The target was a DUF1579 domain-containing protein from Sphingomonadales: MINRVRKGIWLAAALVAVSGCAGRAEVRAGPPGAGCTDPVYRQLDFKIGEFKVTGIGGAPAGESKVEAVLGGCMLLEQWRGAISGYGRAHMFYDKSDRLWRLIFVTDDGETMYLSGQFEGSALVLTGENDIDSFVGLHRMSFSPLADGGNRQLWELSIDKGATWKVIHDGTYRRVVGR

The starting design was a 68-residue minibinder: MTKEELEKELKEMKKFLGDLVKSLDSTSDKKEKEKIFKEYAAKFYETNTPLGEYMAQELRKIRKKFRK

The site lay across several strands and loops of the target, where the nonpolar Phe134, Trp154, Leu156, Ile158 and Ile167 neighboured the acidic Asp108, Glu110, Asp130 and Asp132. The binder met it with helices 2 and 3 and the loop between them. All structures and binding effects were computed, not measured. Each mutant was made from the best design so far, called the template, and compared with it.

The first mutant changed binder Ala41 to Lys in helix 2, where the alanine grazed target Ser133. The substitution was predicted to make the design bind worse. The mutant could not be placed reliably on the target, perhaps because a long, charged side chain needed more room than the methyl group it replaced.

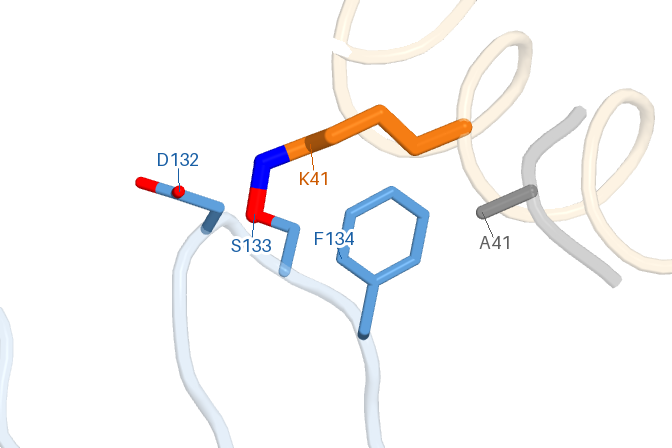
Ala41 to Lys near target Asp132, Ser133 and Phe134, with the old side chain gray, the new one orange and target residues blue. In every panel, a dashed line is a polar contact in that particular model; the text follows the consensus of the predictions, so the two can differ.

Next came Glu53 to Asp and Arg60 to Glu, both in helix 3. Glu53 had touched target Ile56 and His168 and hydrogen-bonded to the Asp169 backbone, while Arg60 had rested on target Phe134 and formed a salt bridge with Asp132. What the pair did was reduce predicted binding. No dependable complex emerged. Aspartate may have been too short to reach, or glutamate may have repelled target Asp132.

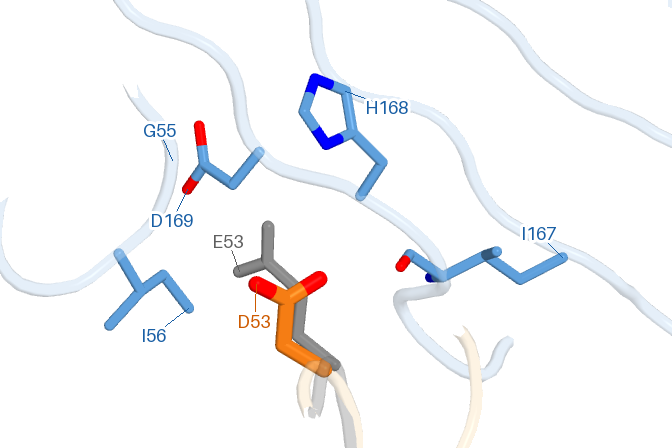
Glu53 to Asp, overlaid on the template's pose, near target Ile56, His168 and Asp169.

Arg60 to Pro was then combined with Arg63 to Lys. Arg60 had contacted target Asp132 and Phe134, and Arg63, a turn further along, had paired with target Glu110 and hydrogen-bonded to Ser133. The computed verdict was an impaired binder. Its position was uncertain, plausibly because proline, which lacks a backbone amide hydrogen, disrupted helix 3.

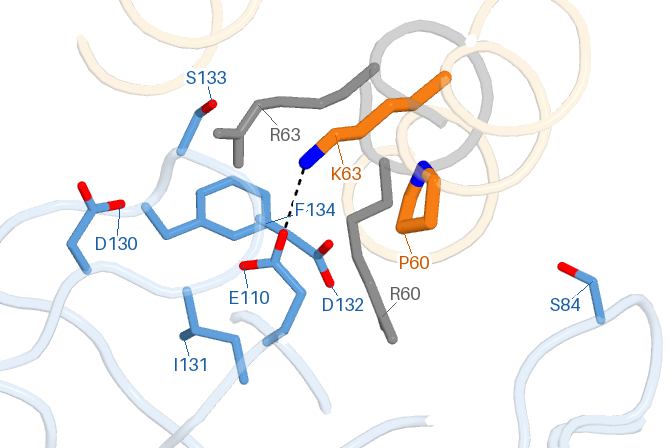
Arg60 to Pro and Arg63 to Lys near target Glu110, Asp132, Ser133 and Phe134.

Leu6 to Ile altered a helix 1 residue with no lasting target contact. In silico, it lowered affinity and left the binding mode unresolved. The contacts offered no explanation, although isoleucine, branched close to the backbone, might have disturbed the binder's own packing.

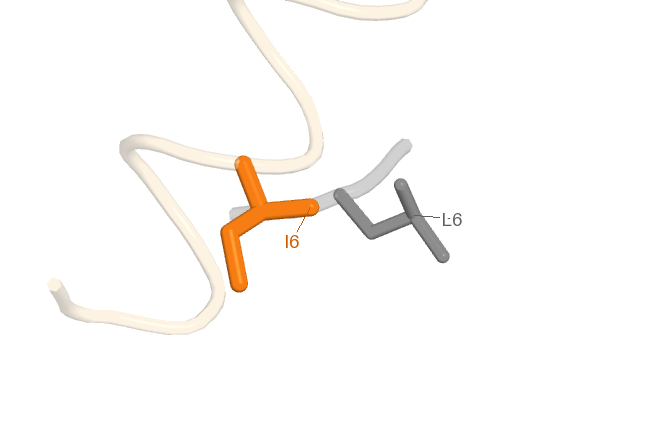
Leu6 to Ile, with no target residue near enough to draw.

Another mutant joined Glu53 to His with Lys61 to Gln in helix 3. Glu53 had engaged target Ile56, His168 and Asp169, and Lys61 had leaned on target Ile83. These substitutions made the modelled design bind worse. No convincing arrangement was found, and loss of the glutamate's hydrogen bond was one possible cause.

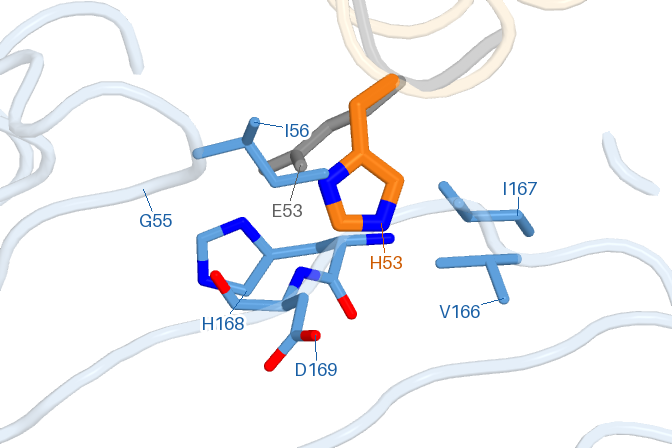
Glu53 to His, overlaid on the template's pose, near target Ile56, His168 and Asp169.

Tyr45 to His was tried alongside Glu53 to Asp. In helix 2, Tyr45 had lain against target Leu156, Ser157, Ile158 and Lys165 and hydrogen-bonded to Thr163, while Glu53 had reached the target's Asp169 backbone. The effect was to reduce predicted binding. The new contacts could not be assigned, but both mutants carrying Asp53 had now lost ground, hinting that length mattered there.

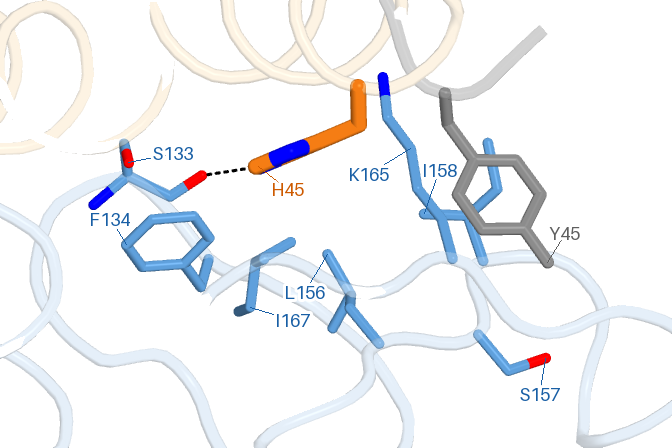
Tyr45 to His near target Leu156, Ser157, Ile158 and Lys165.

Thr47 to Ser, in the binder's loop, was paired with Arg63 to Lys. The Thr47 backbone had hydrogen-bonded to target Lys165, and Arg63 had met target Glu110, Asp132 and Ser133. The prediction was a greatly improved binder, which became the template. Ser47 kept the backbone bond, and Lys63 retained target Asp132 and Ser133 but gave up the Glu110 salt bridge. Binder Lys38, Ala41 and Arg60 gained contacts with target Val135, Phe134 and Trp154, respectively. The smaller side chains may have let the helices settle onto the nonpolar surface, though neither substitution could be credited alone.

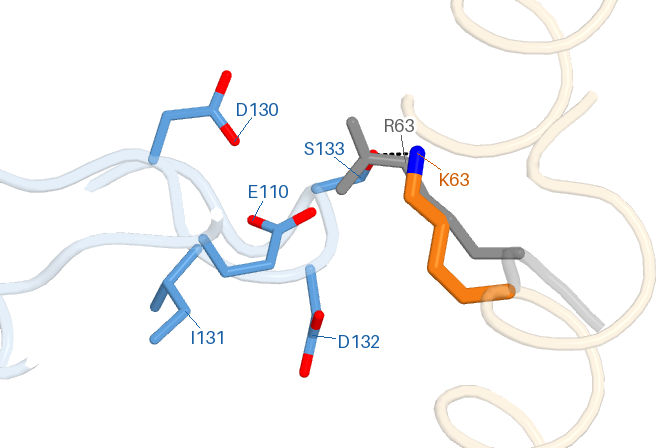
Arg63 to Lys near target Glu110, Asp132 and Ser133.

The next mutant carried Lys38 to Leu and Arg60 to Glu. Lys38, in helix 2, had formed a salt bridge with target Asp130 and touched Ser133 and Val135, while Arg60 had lain over target Phe134 and Trp154. In silico, affinity fell sharply, and no well-defined complex remained. Removing two positive charges and adding a negative one probably suited the acidic site poorly.

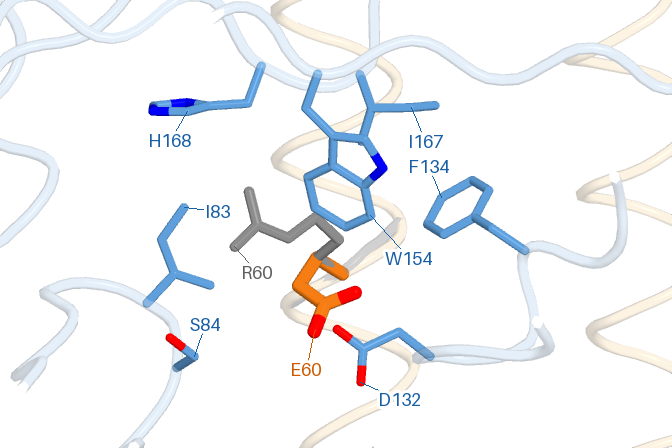
Arg60 to Glu, overlaid on the template's pose, near target Asp132, Phe134 and Trp154.

Tyr45 to Met was made alone. The tyrosine had covered target Leu156, Ser157, Ile158 and Lys165, with hydrogen bonds to Thr163 and the Ile158 backbone. The substitution was predicted to make the design bind far better, and it was carried forward. Met45 still touched target Leu156, Ile158 and Lys165, and binder Glu53 gained contact with target Val166. The tyrosine's hydrogen bonds vanished, as did one from the binder's Phe44 backbone to target Lys165. They were apparently dispensable, and a flexible nonpolar chain may have fitted more easily in this particular template.

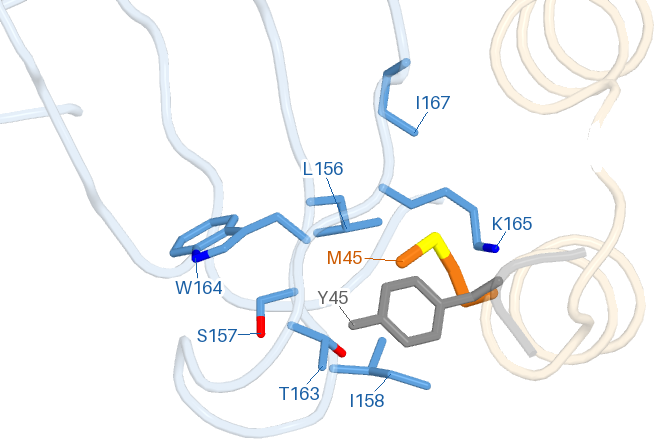
Tyr45 to Met near target Leu156, Ile158, Thr163 and Lys165.

Leu20 to Phe was then coupled with Met45 to Tyr. Leu20, in helix 1, had no regular target partner, whereas Met45 had touched target Leu156, Ile158 and Lys165. What these substitutions did was greatly reduce predicted binding. Tyr45 recovered its hydrogen bonds, but binder Glu53 and Leu59 lost contact with target Val166 and Phe134, respectively. The returning tyrosine, a distortion of the binder by the bulkier Phe20, or both could have been responsible.

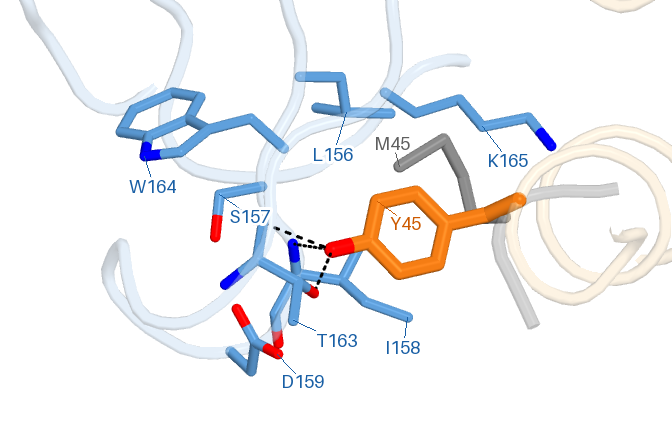
Met45 to Tyr near target Leu156, Ile158, Thr163 and Lys165.

Met13 to Ile came together with Arg60 to Ile. Met13, in helix 1, had made no persistent target contact, while Arg60 had touched target Ile83, Phe134 and Trp154 and paired with Asp132. The computed verdict was an improved binder, and both substitutions entered the template. Ile60 sat against target Asp132, Phe134 and Trp154 without a salt bridge, and Ile13 stayed off the interface. Binder Phe44 and Gln57 gained contacts with target Ile167, although binder Tyr54 left target Ile56. A compact nonpolar residue at position 60 plausibly suited the aromatic rings, but Ile13 may also have contributed.

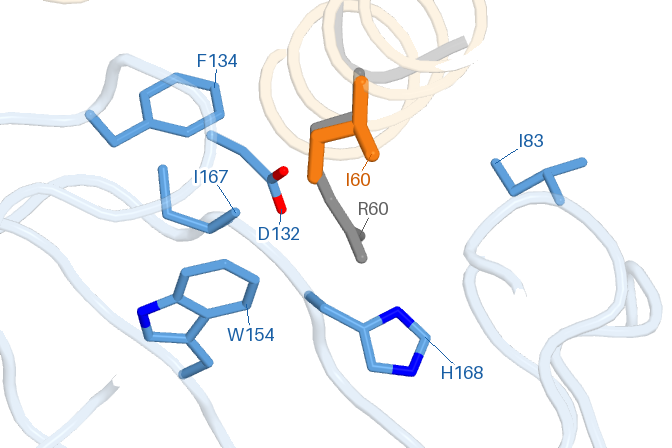
Arg60 to Ile near target Asp132, Phe134 and Trp154.

Ile60 to Met and Arg67 to Tyr followed. Ile60 had contacted target Asp132, Phe134 and Trp154, and Arg67, in the binder's tail, had only brushed target Asp108. The pair was expected to lower affinity. Met60 kept the isoleucine's partners and added target Ile83, while Tyr67 found no stable partner. Methionine's flexibility or the loss of a positive charge near the acidic residues may have outweighed the added contact.

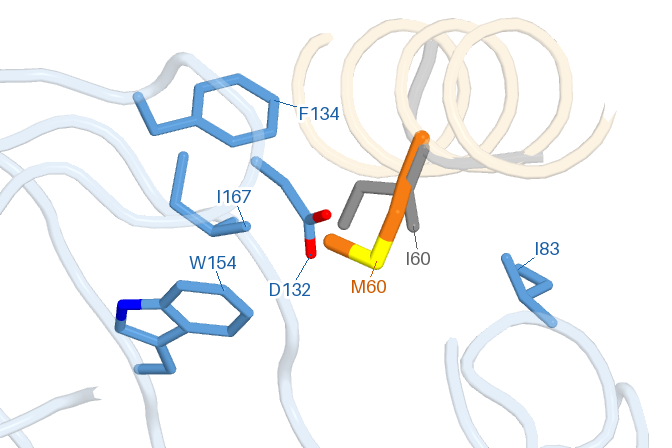
Ile60 to Met near target Ile83, Phe134 and Trp154.

Lys38 to Ile was combined with Lys64 to Met. Lys38 had formed a salt bridge with target Asp130, and Lys64, in helix 3, with target Asp108 and Asp132. The substitutions made the modelled design bind far worse. It had no trustworthy placement, probably because neutral side chains could not replace those charge pairs.

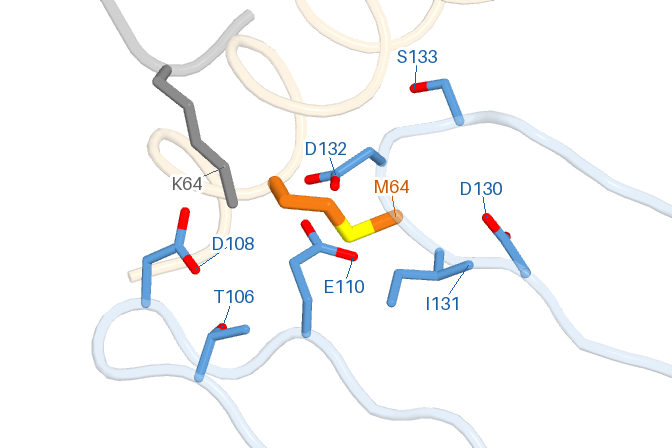
Lys64 to Met, overlaid on the template's pose, near target Asp108, Glu110 and Asp132.

Met45 to Tyr was next made by itself, at the position facing target Leu156, Ile158 and Lys165. It left predicted binding about as it was, and the template kept Met45. Tyr45 regained its hydrogen bonds to target Ile158 and Thr163, and binder Arg67 paired with target Asp108, but binder Phe44 lost target Ile167. These changes may have cancelled. Methionine's earlier advantage thus seemed to depend on the surrounding sequence.

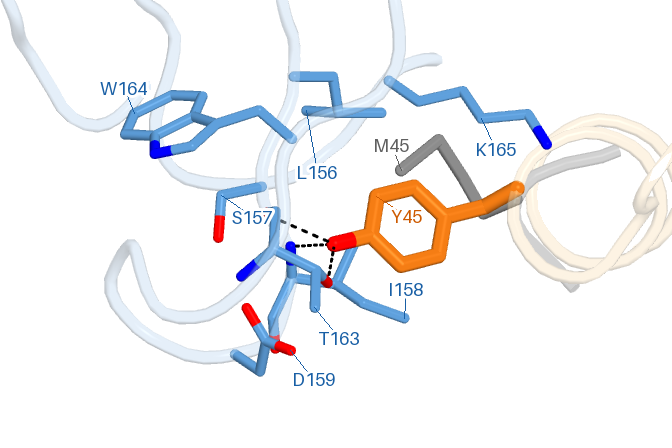
Met45 to Tyr near target Leu156, Ser157, Ile158 and Thr163.

Ala56 to Asp and Lys64 to Leu both altered helix 3. Ala56 had nestled against target Ile167, and Lys64 had bridged target Asp108 and Asp132. The prediction was a severely impaired binder, with no settled orientation. A carboxylate beside a nonpolar side chain and the loss of the salt bridges were both likely costs.

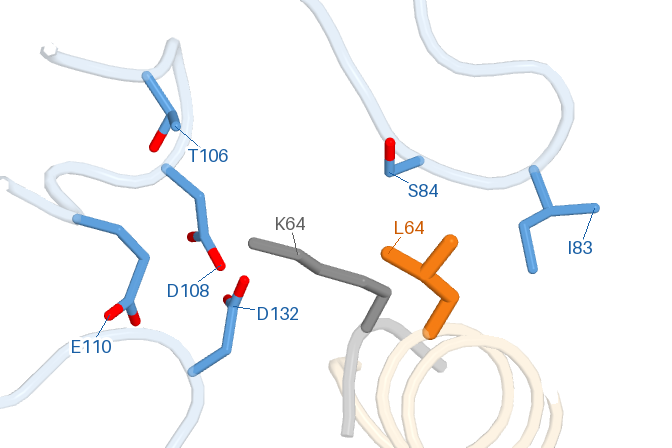
Lys64 to Leu near target Ser84, Asp108 and Asp132.

Met45 to Glu was paired with Ala56 to Val. The methionine had touched target Leu156, Ile158 and Lys165, and the alanine target Ile167. In silico, affinity dropped steeply. Glu45 contacted target Phe134, Leu156 and Ile158 and hydrogen-bonded to the Val135 backbone, while Val56 touched target Phe134 and Ile167. Binder Glu34 and Lys38 both lost target Ser133. Charge on the nonpolar patch may have been costly, or valine's bulk may have shifted the helices.

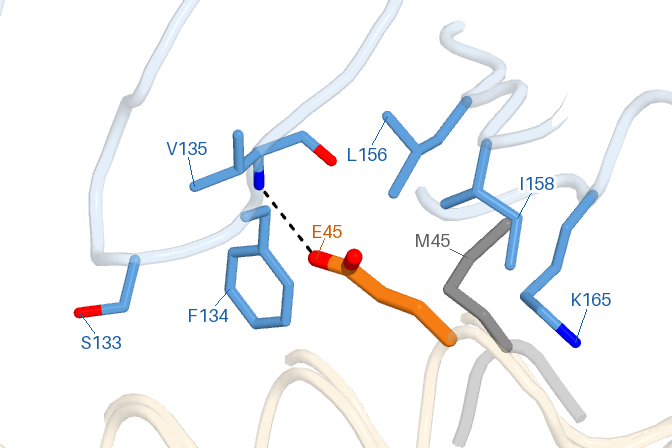
Met45 to Glu near target Phe134, Val135, Leu156 and Ile158.

Another mutant carried Lys38 to Arg and Ala56 to Ile. Lys38 had engaged target Asp130, Ser133 and Val135, and Ala56 had faced target Ile167. The substitutions were predicted to make the design bind much worse. Arg38 preserved the salt bridge but lost target Val135. The new isoleucine touched target Phe134 and Ile167, while binder Phe44 parted from target Ile167. As with valine, extra bulk at binder position 56 may have displaced neighbouring contacts, although its effect was not isolated.

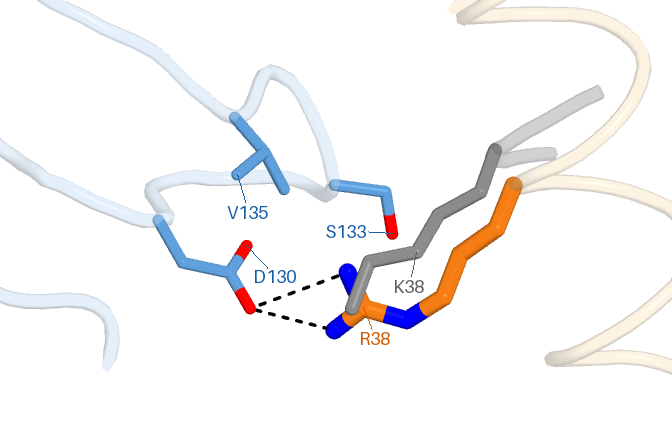
Lys38 to Arg near target Asp130, Ser133 and Val135.

Lys38 to Thr was combined with Glu53 to Arg. Lys38 had paired with target Asp130, and Glu53 had hydrogen-bonded to target His168 and the backbones of target Ile56 and Asp169. The effect was a large reduction in predicted binding. No reliable complex was obtained, probably because threonine could not form the salt bridge and arginine could not accept the glutamate's hydrogen bonds.

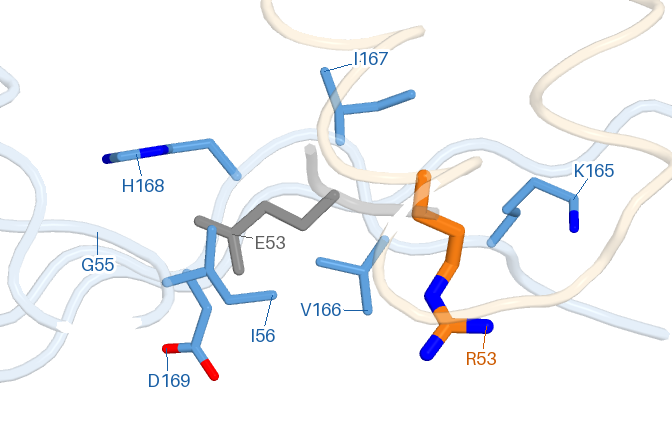
Glu53 to Arg, overlaid on the template's pose, near target Ile56, His168 and Asp169.

The best design overall carried Met13 to Ile, Tyr45 to Met, Thr47 to Ser, Arg60 to Ile and Arg63 to Lys. Its interface was modelled with confidence, and it was predicted to bind far better than the starting design.

Its sequence was: MTKEELEKELKEIKKFLGDLVKSLDSTSDKKEKEKIFKEYAAKFMESNTPLGEYMAQELIKIKKKFRK

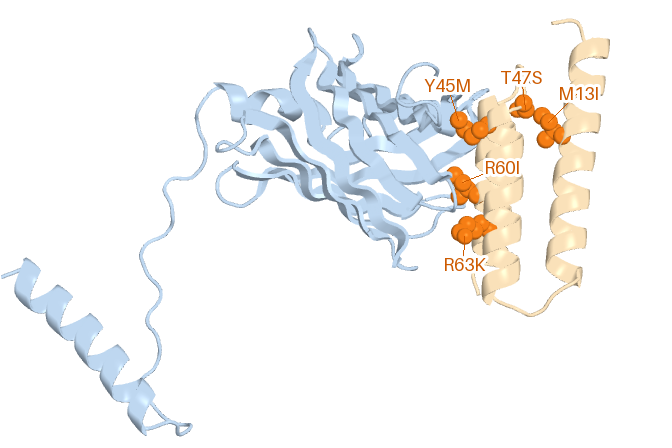
The final complex, with the target pale blue, the binder pale orange and side chains that differ from the start as orange spheres.

The predictions favored a binder that covered the target's nonpolar patch, with Phe44, Leu59 and Ile60 around target Phe134, and Ile60 also reaching target Trp154. Binder position 45 called for a large uncharged side chain against target Leu156 and Ile158, with methionine and tyrosine about equal in the final template. Alanine was preferred at binder positions 41 and 56. Around this centre, the favored design set Lys38 against target Asp130, Lys64 against target Asp108 and Asp132, and Lys63 beside target Ser133. Binder Glu53 hydrogen-bonded to target Ile56, His168 and Asp169, and the Ser47 backbone held target Lys165.

The predictions disfavored mutants that replaced binder Lys38, Glu53 or Lys64, enlarged Ala41 or Ala56, put an acidic residue at position 45, 56 or 60, or introduced proline into helix 3. Most of these substitutions came in pairs, so their individual costs remained inferences. Even a conservative change away from the interface, Leu6 to Ile, weakened predicted binding, and extra contacts at a substituted position were no guarantee of improvement.